# Fitting a minibinder to an Imm7 family immunity protein

This site on an Imm7 family immunity protein poses a mixed chemical problem. Aromatic rings lie beside glycines and alanines that leave helical backbone exposed, with charged groups nearby, so a binder must cover nonpolar surface while giving polar atoms partners.

Target sequence: MFEYHGWAVVHQDPYEDDNARLQQIVEELRKVITEYGDGSGVTDVRWINGHCMVWFAGCPNHRHDCVFGLFAWLAGHAPGSYGLLYIRDDESPDYNNAFEVWCLRRGRVEVRLDPFLSPCIPVLEDEHDPLKA

Starting binder, 92 residues: SRQPAKEGAQAVFPRVFPANDPSASPAVKKFRKKVEPLIDAVYTVDLDDPKAVARVKKTAREIVEEAKKLNLSPGQRTFVEGLSATAQRLAQ

This is the structural model for those sequences.
Amino acid sequence: MFEYHGWAVVHQDPYEDDNARLQQIVEELRKVITEYGDGSGVTDVRWINGHCMVWFAGCPNHRHDCVFGLFAWLAGHAPGSYGLLYIRDDESPDYNNAFEVWCLRRGRVEVRLDPFLSPCIPVLEDEHDPLKA
Amino acid sequence: SRQPAKEGAQAVFPRVFPANDPSASPAVKKFRKKVEPLIDAVYTVDLDDPKAVARVKKTAREIVEEAKKLNLSPGQRTFVEGLSATAQRLAQ
Repeated sequence: MFEYHGWAVVHQDPYEDDNARLQQIVEELRKVITEYGDGSGVTDVRWINGHCMVWFAGCPNHRHDCVFGLFAWLAGHAPGSYGLLYIRDDESPDYNNAFEVWCLRRGRVEVRLDPFLSPCIPVLEDEHDPLKA
Repeated sequence: SRQPAKEGAQAVFPRVFPANDPSASPAVKKFRKKVEPLIDAVYTVDLDDPKAVARVKKTAREIVEEAKKLNLSPGQRTFVEGLSATAQRLAQ
């Protein structure tokens, strides 16, 4: 099982955008999503109140590497972009019972373990017995 | 500092190009061996050395052109394209 939930705000430059350049980047992003997406999930790219926002989610049976590539693509082409991508990858040797949080910002991607959710074994609601405490 | 960006690319790389991928063709396996050192070069090249920077930019463009000839996954293509975009911004 592979599961992903992500979003990003697309910006050309960490400090300021050129509107014409940003529109070119967004046009290319739409092509990347169309050409490289497999259609098994949901992806949406919209301009909302002057900001370009992208959302993507899916739950394919096996690894879907396009989402990792997309964050790398944004880091390279739109280094002002920021966003989060939650990943569950049952085939991960290190993280098969955890959500990974991939953080996009300032042209880089960082990975952390999510401290809140456990996809295979729900540990989020550990019982607290008030009579014992 | 380029170290956090290097670490990010190095975290993505095995997710799009697994080391032991039984479905990868010999051509893709050979290509993987070209992409991996490009990551290091992009994030470690001396930005005050214009000839070295130019070589990294050229290598990145050649890697993208080679990728077009291969049957890469969508994630592999987008990773390579993103890495090249980063390379083309070097020393700007």

All structures and effects on binding described here come from computational models of the complex, not from measurement.

At the start, binder helix 1 lies against the target's Phe68 and Trp102, while helix 4 runs from the target's Asp65 toward Pro79. Mutations are always in the binder, and each mutant is compared with the parent, the best design so far.

## Alanine 5 to glycine, threonine 78 to leucine

What follows from trimming helix 1 and making helix 4 more hydrophobic?

Prediction: Predicted affinity rises sharply, and this mutant becomes the parent. Leu78 gives up threonine's hydrogen bond to the target's Gly69 backbone, but still packs against Tyr36, Gly69 and Trp73 and now reaches Val32. Gly5 only grazes the target. Better nonpolar filling at 78 is the likely cause, though neither mutation is tested alone.

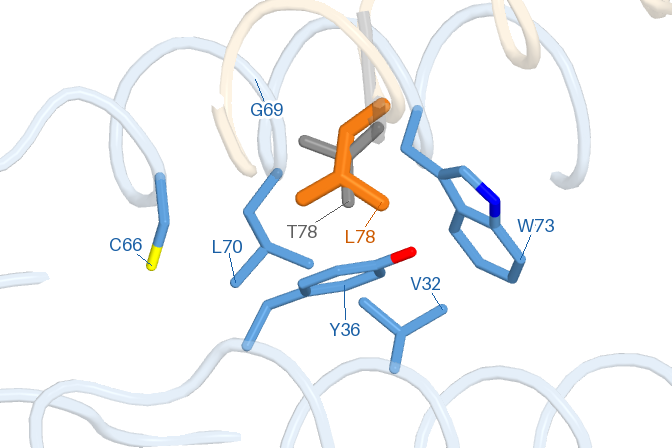
Threonine 78 to leucine beside target Val32, Tyr36 and Trp73, with the old side chain gray, the new orange and target residues blue. These views use one predicted model apiece and draw its polar contacts as dashes; a bond that most other predictions lack is treated as absent in the text.

## Alanine 11 to phenylalanine, arginine 15 to phenylalanine

Do aromatic rings suit helix 1?

Prediction: The mutant is a poorer predicted binder. Arg15 forms salt bridges with the target's Asp89 and Glu100, whereas Phe15 offers only packing, on Trp102 and Val109. Phe11 finds no lasting partner, and the binder shifts.

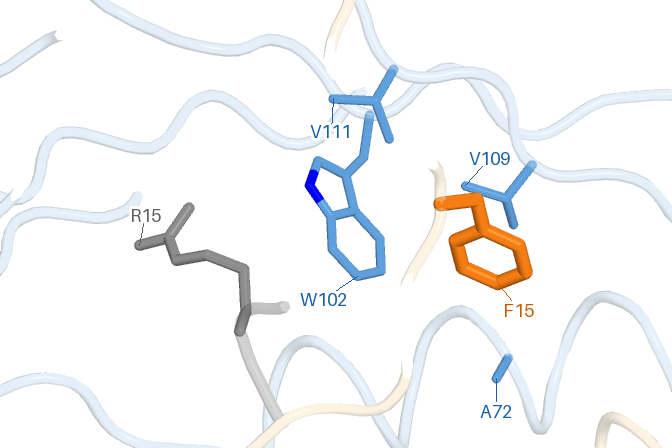
Arginine 15 to phenylalanine near target Trp102 and Val109, with the old binder overlaid on the new pose.

## Valine 12 to isoleucine, arginine 15 to phenylalanine

What if that ring at 15 accompanies a larger residue at 12?

Prediction: Predicted affinity falls steeply. Ile12 adds the target's Phe71 and Ala72 to its contacts, and Phe15 preserves packing on the target's Phe68 and Trp102. The salt bridges vanish, however, and extra nonpolar contact apparently cannot replace them.

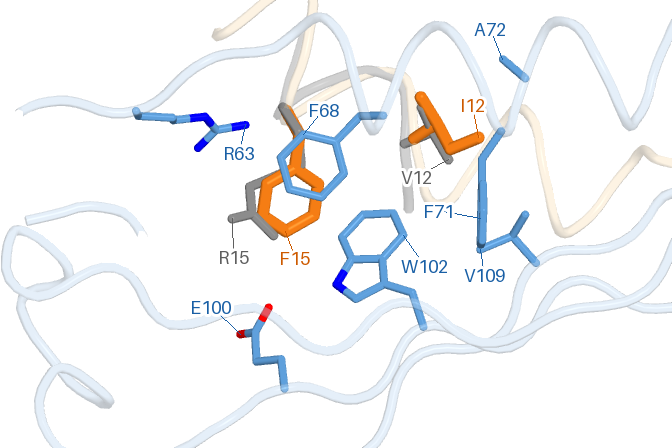
Valine 12 to isoleucine and arginine 15 to phenylalanine near target Phe68, Glu100 and Trp102.

## Valine 16 to alanine, arginine 77 to glutamine

How does shortening a side chain on each contacting helix play out?

Prediction: The pair is predicted to impair binding severely. Ala16 loses faint contacts with the target's Phe68 and Gly69, while Gln77 rests on the target's Tyr36 as arginine does. These small differences do not explain the drop.

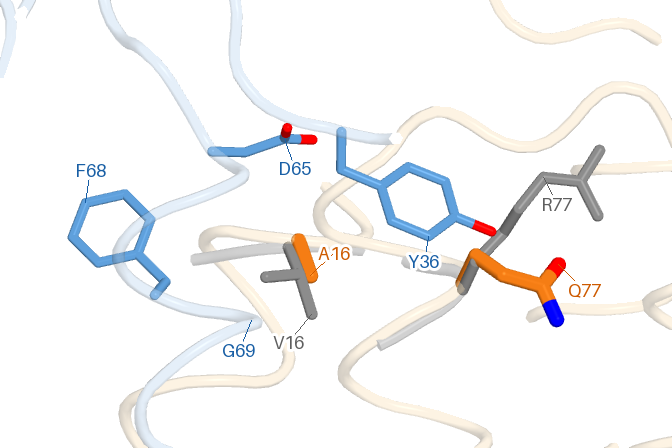
Valine 16 to alanine and arginine 77 to glutamine near target Tyr36 and Asp65.

## Phenylalanine 79 to tyrosine, glutamate 81 to isoleucine

What happens when helix 4 gains a hydroxyl and sheds a charge?

Prediction: This mutant comes out far behind in the prediction. Tyr79 and Ile81 turn light touches into packing on the target's Ala72 and His77, respectively, so the contacts leave the result unexplained.

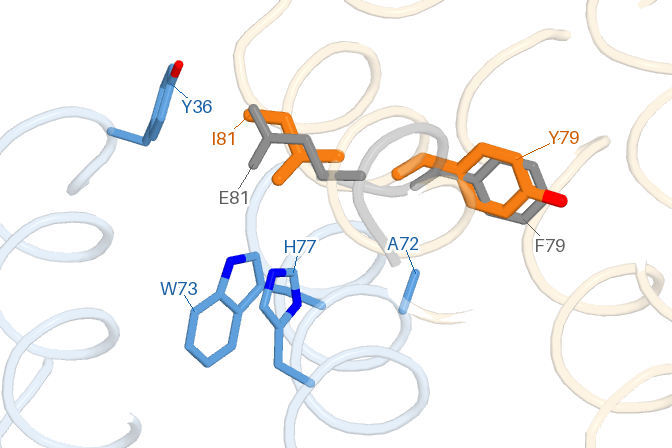
Phenylalanine 79 to tyrosine and glutamate 81 to isoleucine near target Ala72 and His77.

## Valine 12 to histidine, proline 18 to leucine, tyrosine 43 to arginine, arginine 89 to tyrosine

How do mutations across three helices and a loop fare?

Prediction: They are predicted to be very harmful. The more polar His12 loses valine's hold on the target's Phe68, Trp102 and Val109. The binder moves, and its Arg15 parts from the target's Glu100. Tyr89 hydrogen-bonds to the target's Asp13 instead of Gly76, while Leu18 and Arg43 make no stable contact.

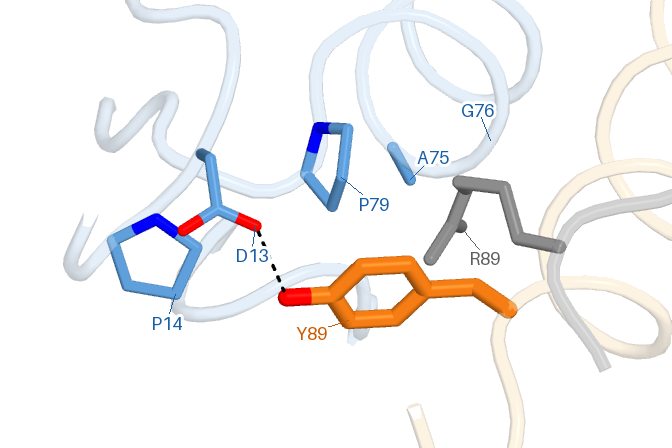
Arginine 89 to tyrosine near target Asp13, Gly76 and Pro79.

## Alanine 85 to tyrosine, threonine 86 to isoleucine

What does added bulk late in helix 4 do?

Prediction: Predicted affinity falls a long way. Tyr85 hydrogen-bonds to the target's Arg21 and Ile86 meets its Gly76, but binder Arg89 loses the target's Gly76 and Pro79. The larger residues may keep this end of the helix from seating closely.

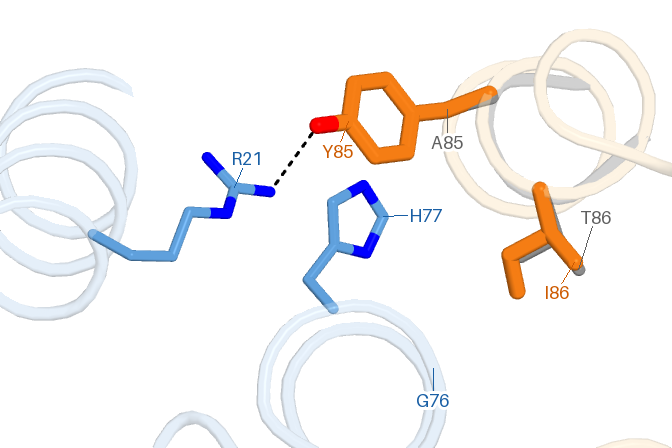
Alanine 85 to tyrosine and threonine 86 to isoleucine near target Arg21, Gly76 and His77, with the old binder overlaid on the new pose.

## Arginine 15 to phenylalanine, valine 16 to lysine, proline 18 to tyrosine, glutamine 76 to tyrosine

What if the positive charge moves one position along, amid new rings?

Prediction: The combination is predicted to impair binding. Phe15 has no lasting contact, and Lys16 does not inherit the salt bridges; like both tyrosines, it merely brushes the target. The binder repositions, and the target's Asp65 pairs with binder Arg32 instead of Gly75.

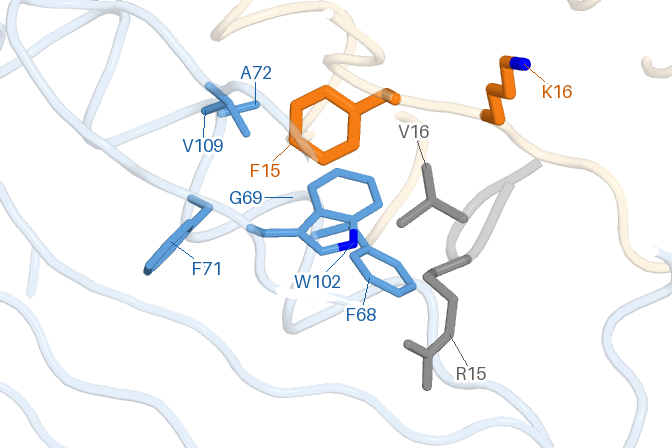
Arginine 15 to phenylalanine and valine 16 to lysine near target Phe68 and Trp102, with the old binder overlaid on the new pose.

## Arginine 15 to asparagine, glycine 75 to isoleucine

How does a short amide in helix 1 combine with a branched residue in helix 4?

Prediction: The result is a far poorer predicted binder. It cannot be placed reliably, so its contacts are unknown. Asparagine cannot form arginine's salt bridges, and isoleucine may crowd the spot where binder Gly75 hydrogen-bonds to the target's Asp65.

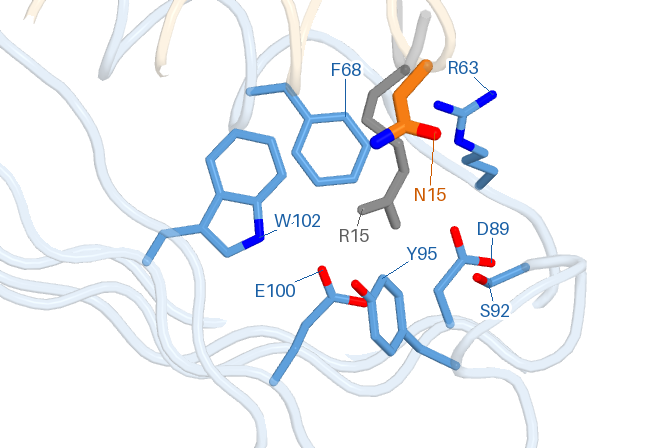
Arginine 15 to asparagine near target Asp89 and Glu100, with the mutant overlaid on the parent's pose.

## Valine 16 to alanine, arginine 89 to glutamine

Does side-chain length matter at these positions in helices 1 and 4?

Prediction: Predicted affinity falls heavily. Gln89 keeps the hydrogen bond to the target's Gly76 backbone but no longer lies against Pro79. Ala16 makes only slight contact, yet it features in an earlier large drop too, so either mutation could be responsible.

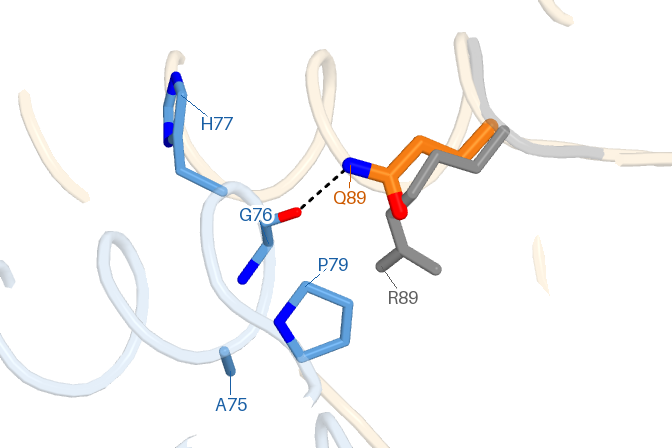
Arginine 89 to glutamine near target Gly76 and Pro79.

## Proline 4 to alanine, alanine 9 to asparagine

What comes of altering the first turns of helix 1?

Prediction: The mutant comes out ahead in the prediction and becomes the parent. Ala4 trades proline's packing on the target's Arg108 for a light touch on Val109, and Asn9 has no steady partner. The benefit may be indirect: binder Val16 now packs on the target's Asp65, and binder Arg89 regains a hydrogen bond to the target's Ala75 backbone.

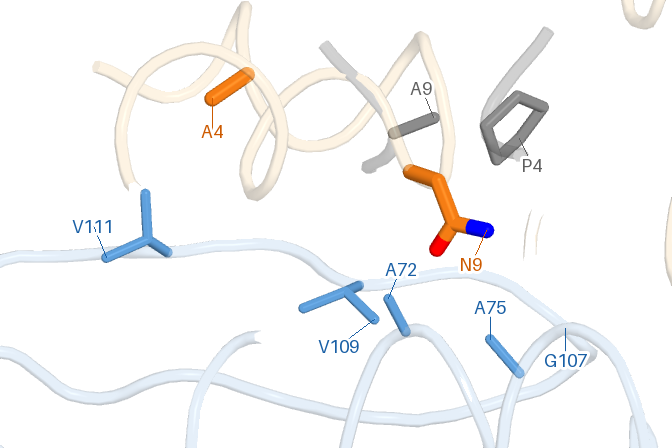
Proline 4 to alanine and alanine 9 to asparagine with target Gly107 and Val109, the old binder overlaid on the new pose.

## Arginine 2 to glutamine, valine 12 to isoleucine, arginine 15 to tryptophan, threonine 86 to tyrosine

How does the binder respond to less charge and more bulk?

Prediction: Predicted affinity falls. Trp15 covers the target's Phe68 and Trp102 without arginine's salt bridges. Ile12 and Tyr86 add packing, and Gln2 stays unengaged. The binder also shifts, separating its Leu78 from the target's Trp73.

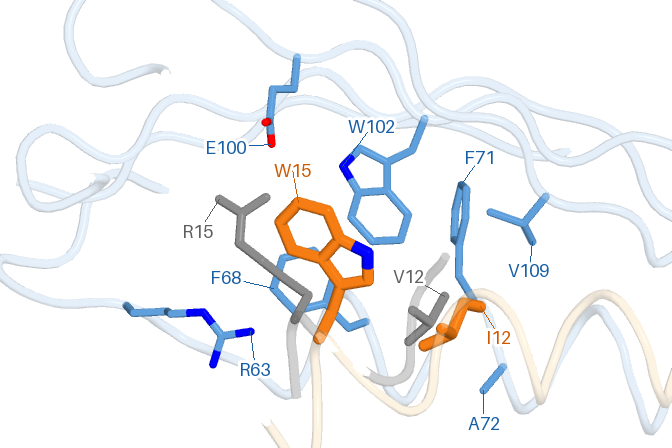
Valine 12 to isoleucine and arginine 15 to tryptophan near target Phe68, Glu100 and Trp102.

## Proline 14 to alanine, glutamate 36 to lysine, tyrosine 43 to alanine, proline 74 to glycine

What results from replacing two helical prolines while altering helix 2?

Prediction: The set is predicted to improve binding, and all four mutations pass into the new parent. Ala14, Lys36 and Ala43 have no stable target contact. Gly74 gives up proline's packing on the target's Tyr36 and Cys66, while binder Leu78 gains the target's Leu70. Helix 4 may settle differently, but no single mutation can be credited.

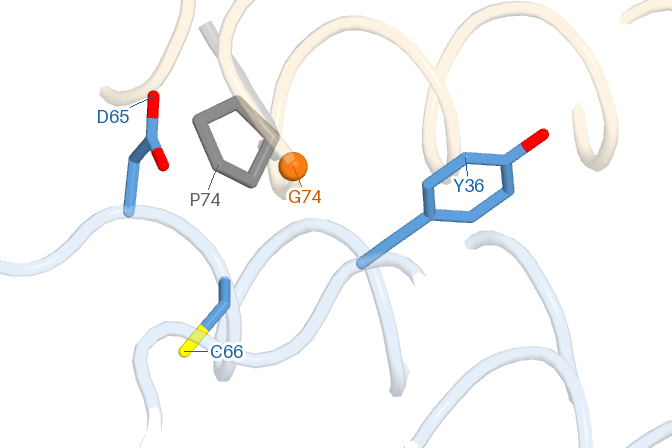
Proline 74 to glycine near target Tyr36, Asp65 and Cys66.

## Glycine 5 to serine, glycine 74 to histidine

What if these glycines in helices 1 and 4 acquire side chains?

Prediction: The pair is predicted to be harmless, with no clear gain, so the parent stays. His74 restores packing on the target's Tyr36 and Cys66, perhaps offset as binder Arg77 and Leu78 lose the target's Tyr36 and Leu70, respectively. Ser5 only skims the surface.

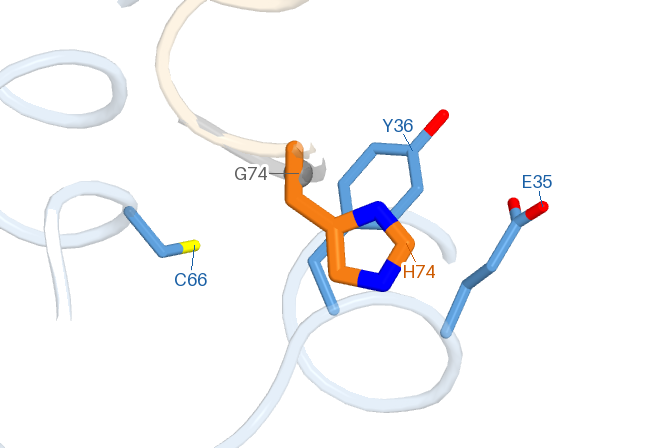
Glycine 74 to histidine near target Tyr36 and Cys66.

## Valine 12 to isoleucine, leucine 78 to tryptophan

How does enlarging a hydrophobic residue on each contacting helix turn out?

Prediction: It is predicted to be strongly harmful. Ile12 meets the same residues as valine. Trp78 loses the target's Leu70, and binder Gly75 loses its hydrogen bond to the target's Asp65, suggesting that the indole is too large to seat like leucine.

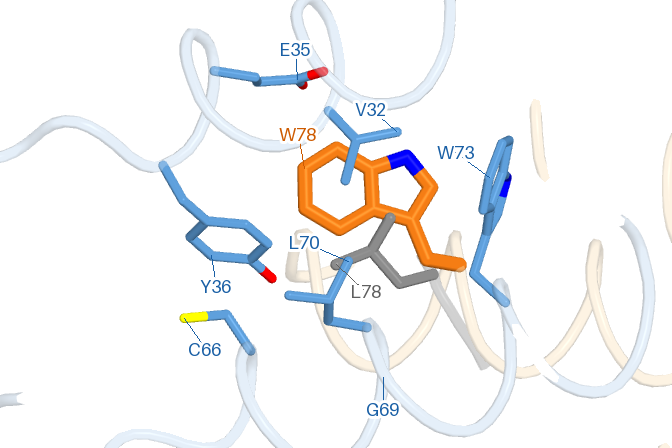
Leucine 78 to tryptophan near target Val32, Tyr36, Leu70 and Trp73.

## Valine 16 to aspartate, glutamate 81 to proline

What is the effect of an acid in helix 1 and a proline in helix 4?

Prediction: In the prediction, this mutant finishes far behind. Asp16 hydrogen-bonds to the target's Gly69 backbone but brings negative charge close to its Asp65. Pro81 makes little contact and lacks the backbone NH that a helix uses. Repulsion and helix strain are both plausible.

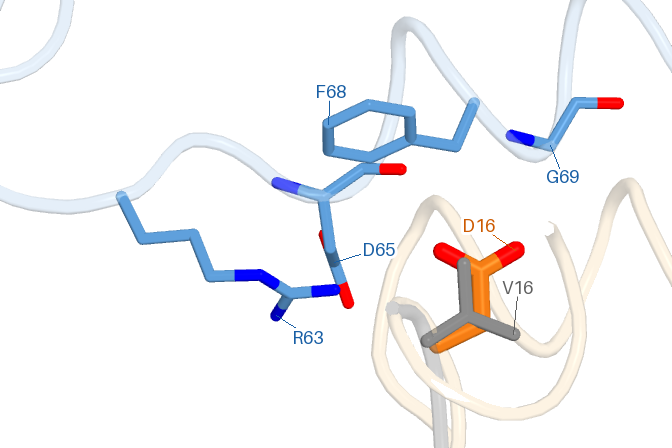
Valine 16 to aspartate near target Asp65 and Gly69.

## Arginine 15 to phenylalanine, arginine 89 to valine

Can nonpolar residues serve at these positions in helices 1 and 4?

Prediction: They make a poorer predicted binder. Phe15 lies against the target's Phe2, Arg63, Asp65 and Phe68, but cannot pair with Glu100. Val89 loses arginine's hydrogen bonds to the target's Ala75 and Gly76, along with its packing on Pro79.

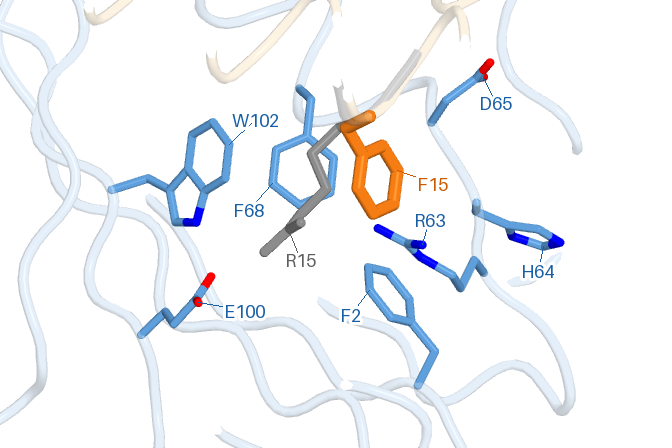
Arginine 15 to phenylalanine near target Phe2, Arg63, Phe68 and Glu100.

## Glycine 75 to proline, alanine 85 to isoleucine

What happens when two small residues of helix 4 grow?

Prediction: Predicted affinity falls greatly. Pro75 packs against the target's Asp65 and Cys66 but has no backbone NH to donate to Asp65, and binder Ser73 loses its bond to that acid too. Ile85 keeps alanine's partners, though binder Arg89 loses the target's Ala75. The missing hydrogen bonds probably outweigh the added packing.

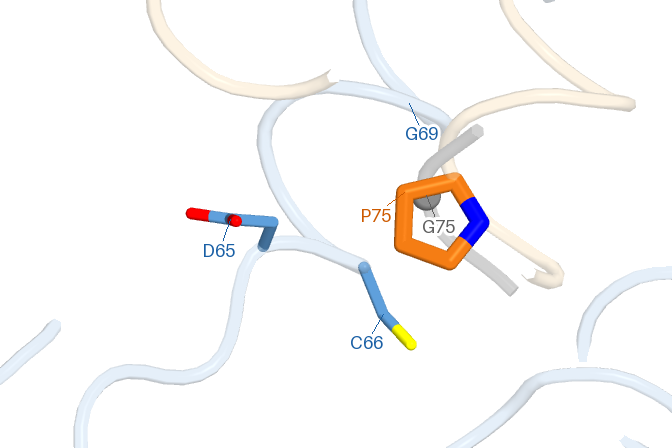
Glycine 75 to proline near target Asp65 and Cys66.

## The resulting design

The best design is a far better predicted binder than the start, with a confidently modelled interface. It carries proline 4 to alanine, alanine 5 to glycine, alanine 9 to asparagine, proline 14 to alanine, glutamate 36 to lysine, tyrosine 43 to alanine, proline 74 to glycine and threonine 78 to leucine.

Final sequence: SRQAGKEGNQAVFARVFPANDPSASPAVKKFRKKVKPLIDAVATVDLDDPKAVARVKKTAREIVEEAKKLNLSGGQRLFVEGLSATAQRLAQ

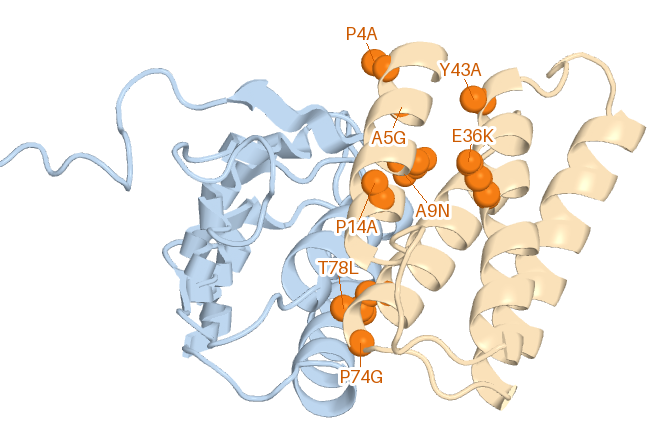
The final complex, with the target pale blue, the binder pale orange and side chains that differ from the start as orange spheres.

## What does this target want from a binder?

Because mutations always come in groups, these preferences are inferences. On helix 4, the predictions favor a medium aliphatic residue, Leu78, among the target's Val32, Tyr36, Gly69, Leu70 and Trp73. Polar anchors flank it: binder Ser73 and Gly75 hydrogen-bond to the target's Asp65, and the binder's long Arg89 reaches the target's backbone at Ala75 and Gly76. Binder Arg77 rests on the target's Tyr36, and position 85 is best left small.

On helix 1, they favor compact Val12 against the target's Phe68 and Trp102, valine at 16, and Arg15, which both packs on those rings and pairs with the target's Glu100. Binder positions 5 and 74 appear more tolerant.

The predictions disfavor replacing binder Arg15 or Arg89, adding bulk at 12, 75, 78 or 85, and putting an acid at 16 or a proline at 81. They favor added nonpolar contact that leaves the polar anchors in place.